# Changes to a minibinder against a MarR family regulator

The target was a MarR family winged helix-turn-helix transcriptional regulator from Rhodopirellula sp. JC737.

Target sequence: MSSSGLIGASARGDGFASLSESLHGLMHAYRRQLREGVRRHGIEVPVTHLRVLKCIRNCPDSTARSITQKMEMDKAQLARVLNDLSQWKYVRKKENPADRRSQFLSLSPSGKRLLKKLDRCEQEAAAEMTGGLSERQIQSFMRIAQMMIESQRQDS

Starting binder: SIFKLYRNFKKVINNPSLSRKQKKFKGQQAFDEWFLYGDDDGEDSEEGREILAYVLRTLFELSQ

Modelled complex:
């Protein structure tokens, strides 16, 4: 058998020698910056709760039903998450004039501030990774990355 | 740490009482908690790289 099992192992010492190494390095670099920002800004809310808040922000007229469908969540699991978010005062409930058995969910002011803080962490992490690049370079990278991502959706 | 992710992830994947959909959701939850809050311990090691590859490959397969 040839040495083909060592794909991408030939280039050393100059950083990202292969696509696999580059993607691994990028992921870890971003994660470290994001985690540091999250720690610095004092975010301690569980990830599923943050995702539910983002879902509510992105969708006017959110209900528990619409969230379970979008996130593919167990109804009982979502009920527990929404109860926590309500107790923490991150979400508000409003009467649904079309169906009094369901309530619209919206972010409270503190819920909005929490997500803006997270957005800031993400923006700061991205800025740390791209500080030496021009806007043109960043846009070119994003275009190429999106092309690679879309290529995989059809072949999986 | 990446090692804690591995332990939590394996518990989910190897739990026969969980559906494929539940494994996908709980597996992703374990990864995201490590991603956002996990420390750096072990992730640059050969073992850490293998754990990450396993987790990502398994999450991809569950999405199919």

All structures and outcomes here were computed, with no affinity measurements behind them.

## Y37K + E43N

With Y37K + E43N, predicted affinity was far lower than for the starting design. Binder Tyr37, in helix 2, had packed against target Val38, Glu44, Val45 and Val47 and hydrogen-bonded to the Val45 backbone. The binder's loop residue Glu43 had engaged target His28, Arg31 and Arg32. No reliable pose emerged, perhaps because both an aromatic ring and a complementary charge were gone.

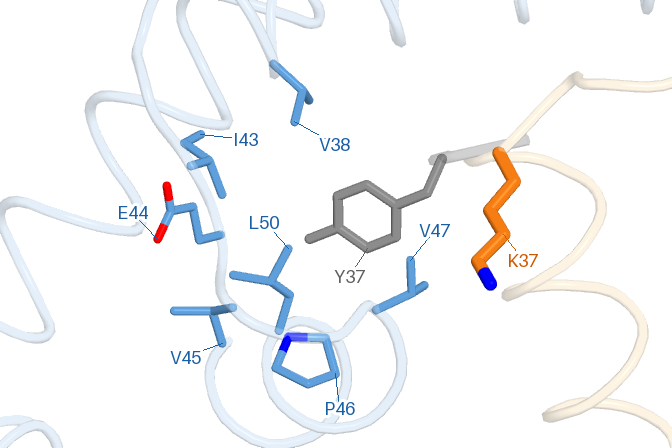
Y37K near target Val38, Val45 and Val47, with the old side chain gray, the new one orange and target residues blue. Dashes in these pictures mark polar contacts in a single prediction; the text counts only contacts that most of the models share.

## K21S + F25H + W34Y

K21S + F25H + W34Y ranked worse than the running best. Along binder helix 2, the short Ser21 hardly reached target Glu72, while His25 kept the packing on target Met73 and Gln77 and hydrogen-bonded to the latter. Binder Tyr34 held target Arg31 but lost tryptophan's contact with His28, and binder Gln29 switched from target Thr48 to Gln77. The new hydrogen bonds apparently did not offset the losses.

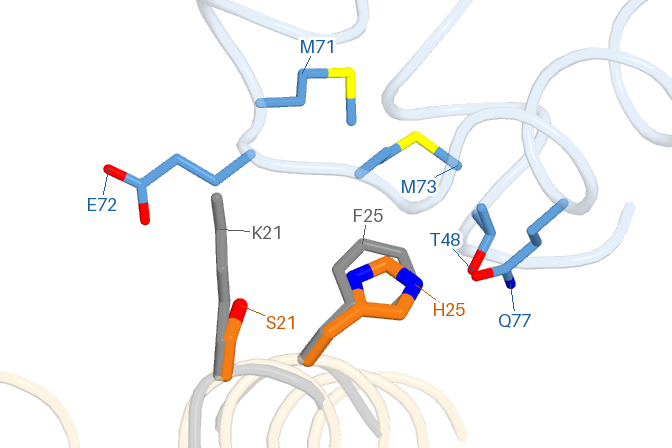
F25H and K21S beside target Glu72, Met73 and Gln77.

## E33S + L36M

E33S + L36M left predicted affinity about level, and the running best stayed. Binder Ser33 only grazed target Val47, giving up glutamate's hydrogen bond to its backbone. Binder Met36 kept target Val38 and Val47 and traded Leu34 for Leu50, suggesting that this nonpolar patch could accommodate another flexible hydrophobic side chain.

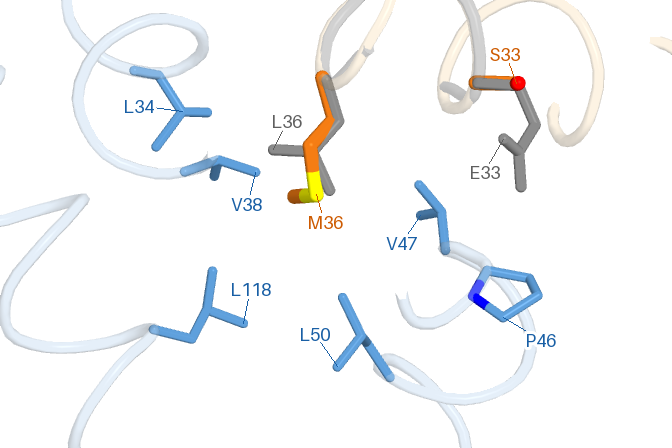
L36M and E33S near target Leu34, Val38, Val47 and Leu50.

## L36W + Y37E + G38Q

The modelled interaction became much weaker with L36W + Y37E + G38Q. Binder Leu36 and Tyr37 had covered the patch around target Val38 and Val47, and the backbone of Gly38, just past helix 2, had bonded to target Arg31 and Arg35. The variant could not be placed with confidence. Crowding, a charge against nonpolar surface or a stiffer turn could each have contributed.

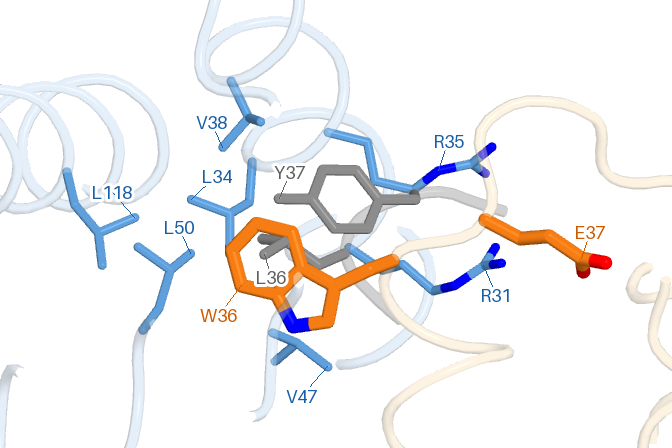
L36W and Y37E by target Leu34, Val38 and Val47.

## F25T + F35R + D39E

F25T + F35R + D39E ranked far worse. Binder Thr25 lost phenylalanine's packing on target Met73 and Gln77. Binder Arg35 still touched target Arg31 and Leu34 but no longer Met27 or Tyr30, and in the binder loop Glu39 lost the backbone bond to target Arg31. Removing aromatic packing while bringing a positive charge beside a target arginine was a plausible cause.

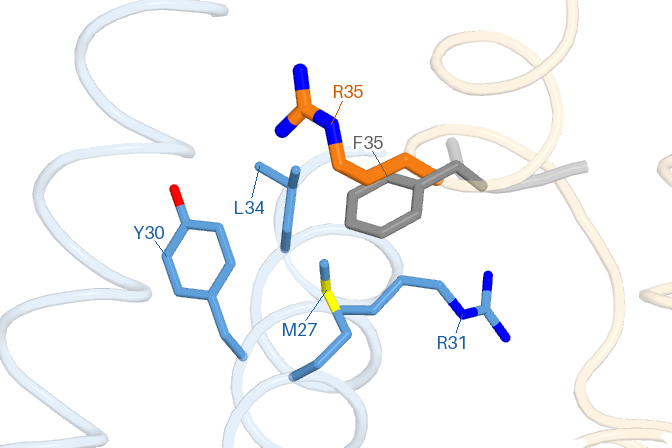
F35R beside target Met27, Tyr30, Arg31 and Leu34.

## D32V + D40W + Q64N

Predicted affinity dropped sharply for D32V + D40W + Q64N. Binder Asp32, in helix 2, had formed a salt bridge with target Arg51, and the loop's Asp40 had paired with target Arg31, Arg32 and Arg35. The binder's terminal Gln64 had no lasting contact. Hydrophobic groups may have suited this charged surface poorly, but the pose was too uncertain to tell.

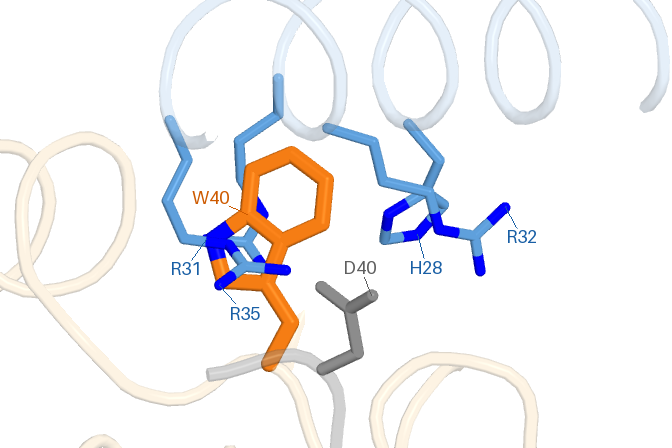
D40W, overlaid on the earlier design's pose, near target Arg31, Arg32 and Arg35.

## K24N + D32F + E33R

K24N + D32F + E33R made the modelled interaction much weaker. In helix 2, binder Lys24 had paired with target Glu72, while Asp32 and Glu33 had rested on target Val47, with Asp32 also reaching Arg51. No dependable complex was obtained. Losing salt bridges and replacing an acid with arginine near this basic surface may both have mattered.

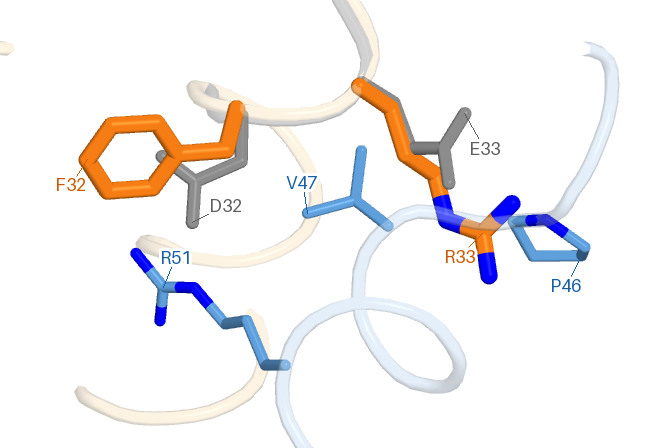
E33R and D32F, superposed on the earlier pose, by target Pro46, Val47 and Arg51.

## K21T + D39F + D44T

K21T + D39F + D44T ranked worse. Binder Thr21 made little contact with target Glu72, whereas Phe39 retained the bond to target Arg31, which ran through the binder backbone. In the same loop, Thr44 lay against target His28, and neither it nor binder Glu43 paired with target Arg32 any longer. Reduced charge complementarity might have contributed.

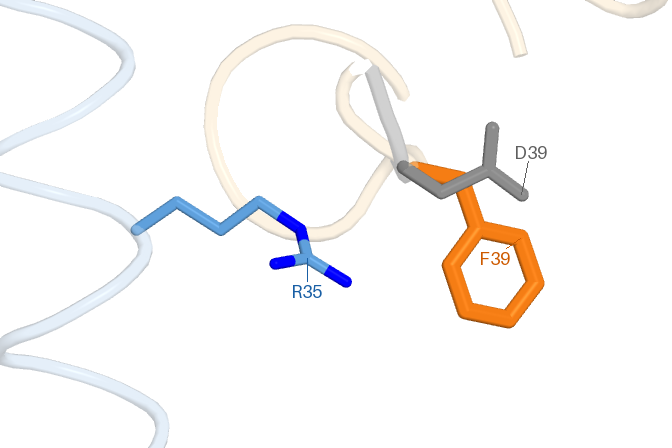
D39F next to target Arg35.

## G38Y + D40Y + D44W

For G38Y + D40Y + D44W, predicted affinity was much lower. The binder loop had met target Arg31, Arg32 and Arg35 through the Gly38 backbone and the Asp40 and Asp44 carboxylates. Bulky rings probably disturbed its shape and charge, though the variant gave no trustworthy pose to check.

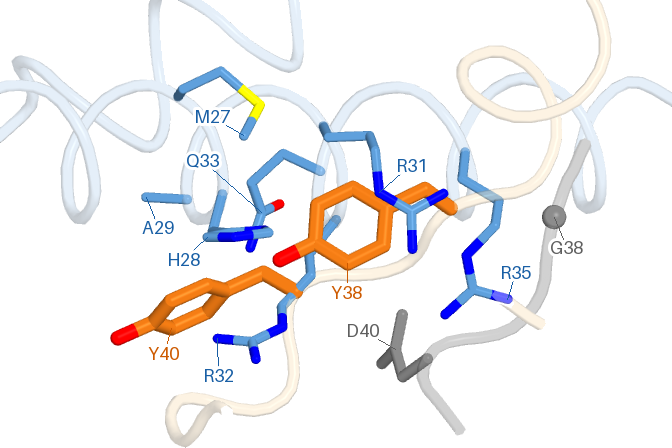
D40Y and G38Y, laid onto the earlier pose, near target His28, Arg31, Arg32 and Arg35.

## F35Y + D44Y

F35Y + D44Y ranked about level with the running best, still the starting design. Binder Tyr35 kept target Met27 and Arg31 but lost Tyr30 and Leu34. Binder Tyr44 packed on target His28 as Trp34 left it, and the salt bridges from binder positions 43 and 44 to target Arg32 disappeared. Those bridges therefore seemed dispensable here.

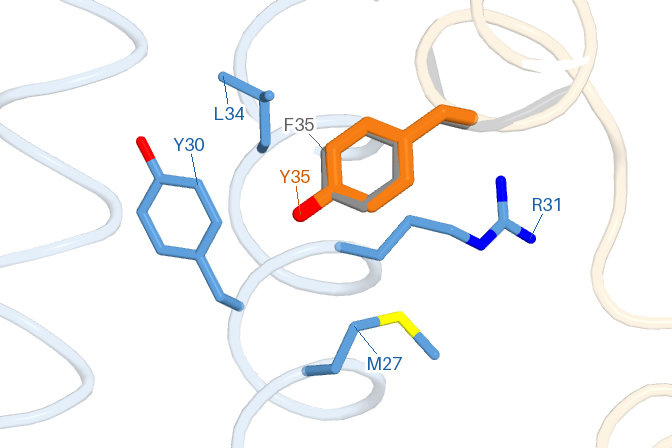
F35Y among target Met27, Tyr30, Arg31 and Leu34.

## F35A + G38A + E43R

The modelled interaction weakened greatly with F35A + G38A + E43R, and the binder's placement became uncertain. Alanine could not replace the binder Phe35 ring between target Met27 and Leu34, and may have constrained the turn at binder Gly38. Binder Arg43 presumably faced repulsion from target Arg31 and Arg32, the former partners of the glutamate.

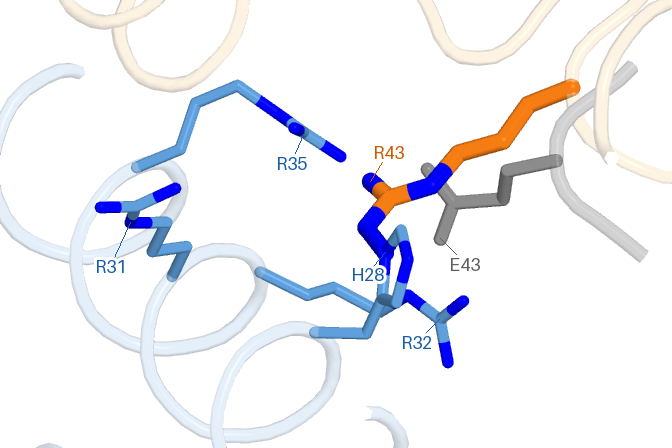
E43R near target His28, Arg31 and Arg32.

## K21I + Q29E + D32N

K21I + Q29E + D32N ranked better and became the running best. In helix 2, binder Glu29 kept glutamine's hydrogen bond to target Thr48 and added one to Gln77, plausibly because a carboxylate is a good acceptor for both. Binder Asn32 stayed on target Val47 without the Arg51 salt bridge, Ile21 only brushed target Glu72, and binder Glu43 and Asp44 let go of target Arg32. Glu29 offered the most visible explanation, but was not tested alone.

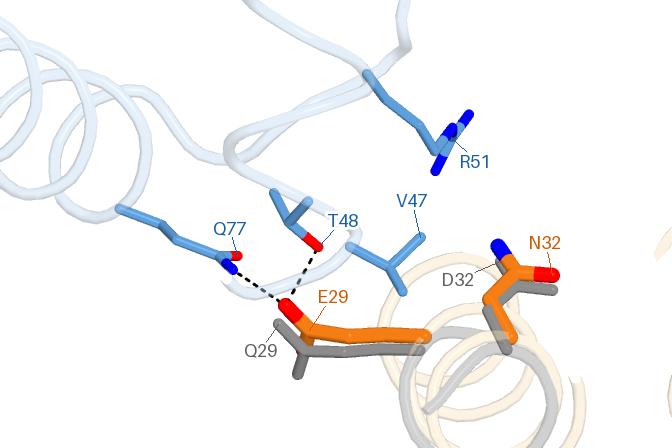
Q29E and D32N by target Val47, Thr48, Arg51 and Gln77.

## I21K + F60S

Predicted affinity was higher with I21K + F60S, so this variant was carried forward, retaining Q29E and D32N. The restored binder Lys21 packed on target Glu72 again, an acidic neighbor likely to suit a long, basic side chain. Binder position 60, in helix 3, had no steady target contact as either phenylalanine or serine, so contacts could not explain any part it played.

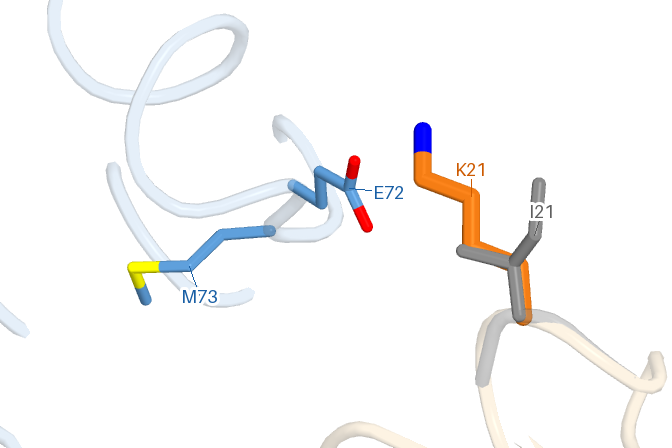
I21K beside target Glu72 and Met73.

## E29F + R49K

E29F + R49K ranked far below the new running best. Binder Phe29 packed on target Thr48 but could not hydrogen-bond to it or to Gln77. Binder Phe25 also lost target Thr48, and binder Trp34 lost target His28. In helix 3, Lys49 kept arginine's packing on target His24 and gained a salt bridge to target Glu21, which made position 29 the likelier cause.

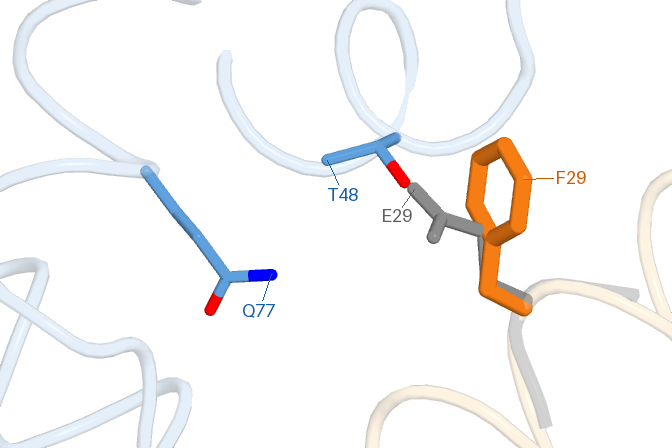
E29F next to target Thr48 and Gln77.

## F35A + Y37H + R49P

F35A + Y37H + R49P gave a much weaker modelled interaction, with no convincing pose. It removed the binder ring lying on target Met27 and Tyr30 and shrank the one covering target Val38 and Val47. Proline may also have distorted binder helix 3, where Arg49 had rested on target His24.

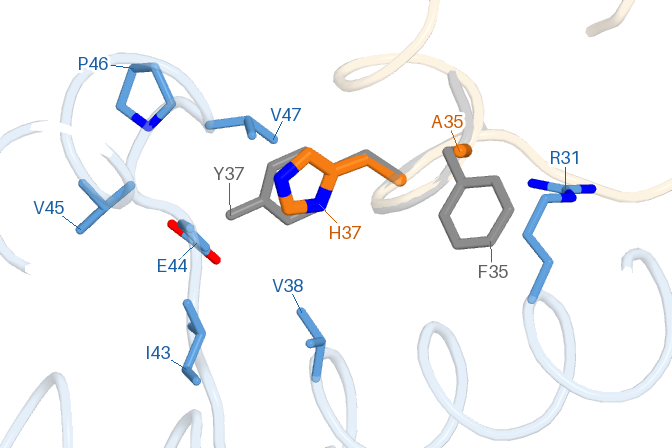
Y37H and F35A, overlaid on the earlier pose, near target Arg31, Val38, Val45 and Val47.

## E29Q + F35Y

With E29Q + F35Y, predicted affinity was far lower and the pose unreliable. The changes replaced the binder carboxylate bonded to target Thr48 and Gln77 and added a hydroxyl to the ring beside target Leu34. Gln29 and Tyr35 had coexisted without penalty in F35Y + D44Y, so their effect seemed to depend on the surrounding sequence. The contacts did not explain so large a drop.

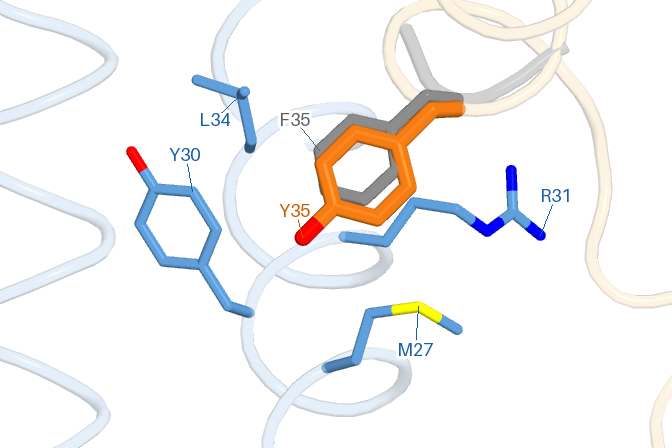
F35Y, superposed on the earlier pose, by target Met27, Tyr30, Arg31 and Leu34.

## The resulting design

The best design overall came from I21K + F60S and differed from the start by Q29E + D32N + F60S. It ranked far better than the starting design, with a confidently predicted interface.

Final binder: SIFKLYRNFKKVINNPSLSRKQKKFKGQEAFNEWFLYGDDDGEDSEEGREILAYVLRTLSELSQ

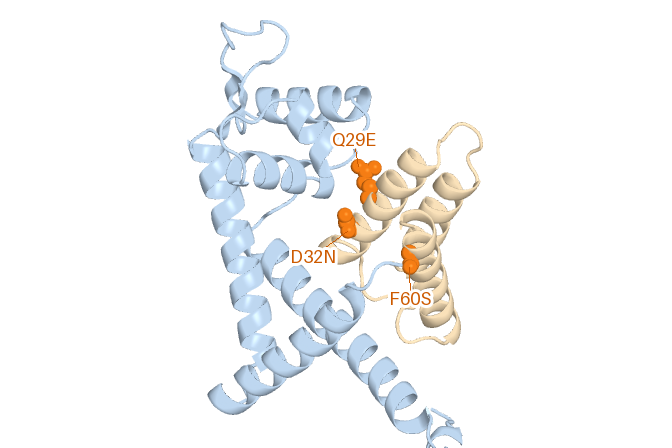
The final complex, with the target pale blue, the binder pale orange and the side chains that differ from the start as orange spheres.

## What this target wants from a binder

The predictions favored a hydrophobic core at the end of binder helix 2: Trp34 on target His28 and Arg31, Phe35 on target Met27, Tyr30 and Leu34, and Leu36 (or methionine) with Tyr37 over target Val38 and Val47. Earlier in that helix, they favored Lys21 and Lys24 at target Glu72, Phe25 on target Met73, and Glu29 accepting hydrogen bonds from target Thr48 and Gln77. Small polar residues, aspartate or asparagine, suited binder position 32.

In the binder loop, they favored keeping Gly38 and the acids Asp40 and Glu43 on the side facing the target's arginines, although Asp40 had no steady contact in the final model. Salt bridges to target Arg32 and Arg51 appeared optional.

The predictions argued against small or charged replacements for binder Phe35 and Tyr37, new positive charge near target Arg31, and bulky rings at binder positions 29, 32, 38 and 40. Every variant combined several changes, so each of these preferences remained an inference.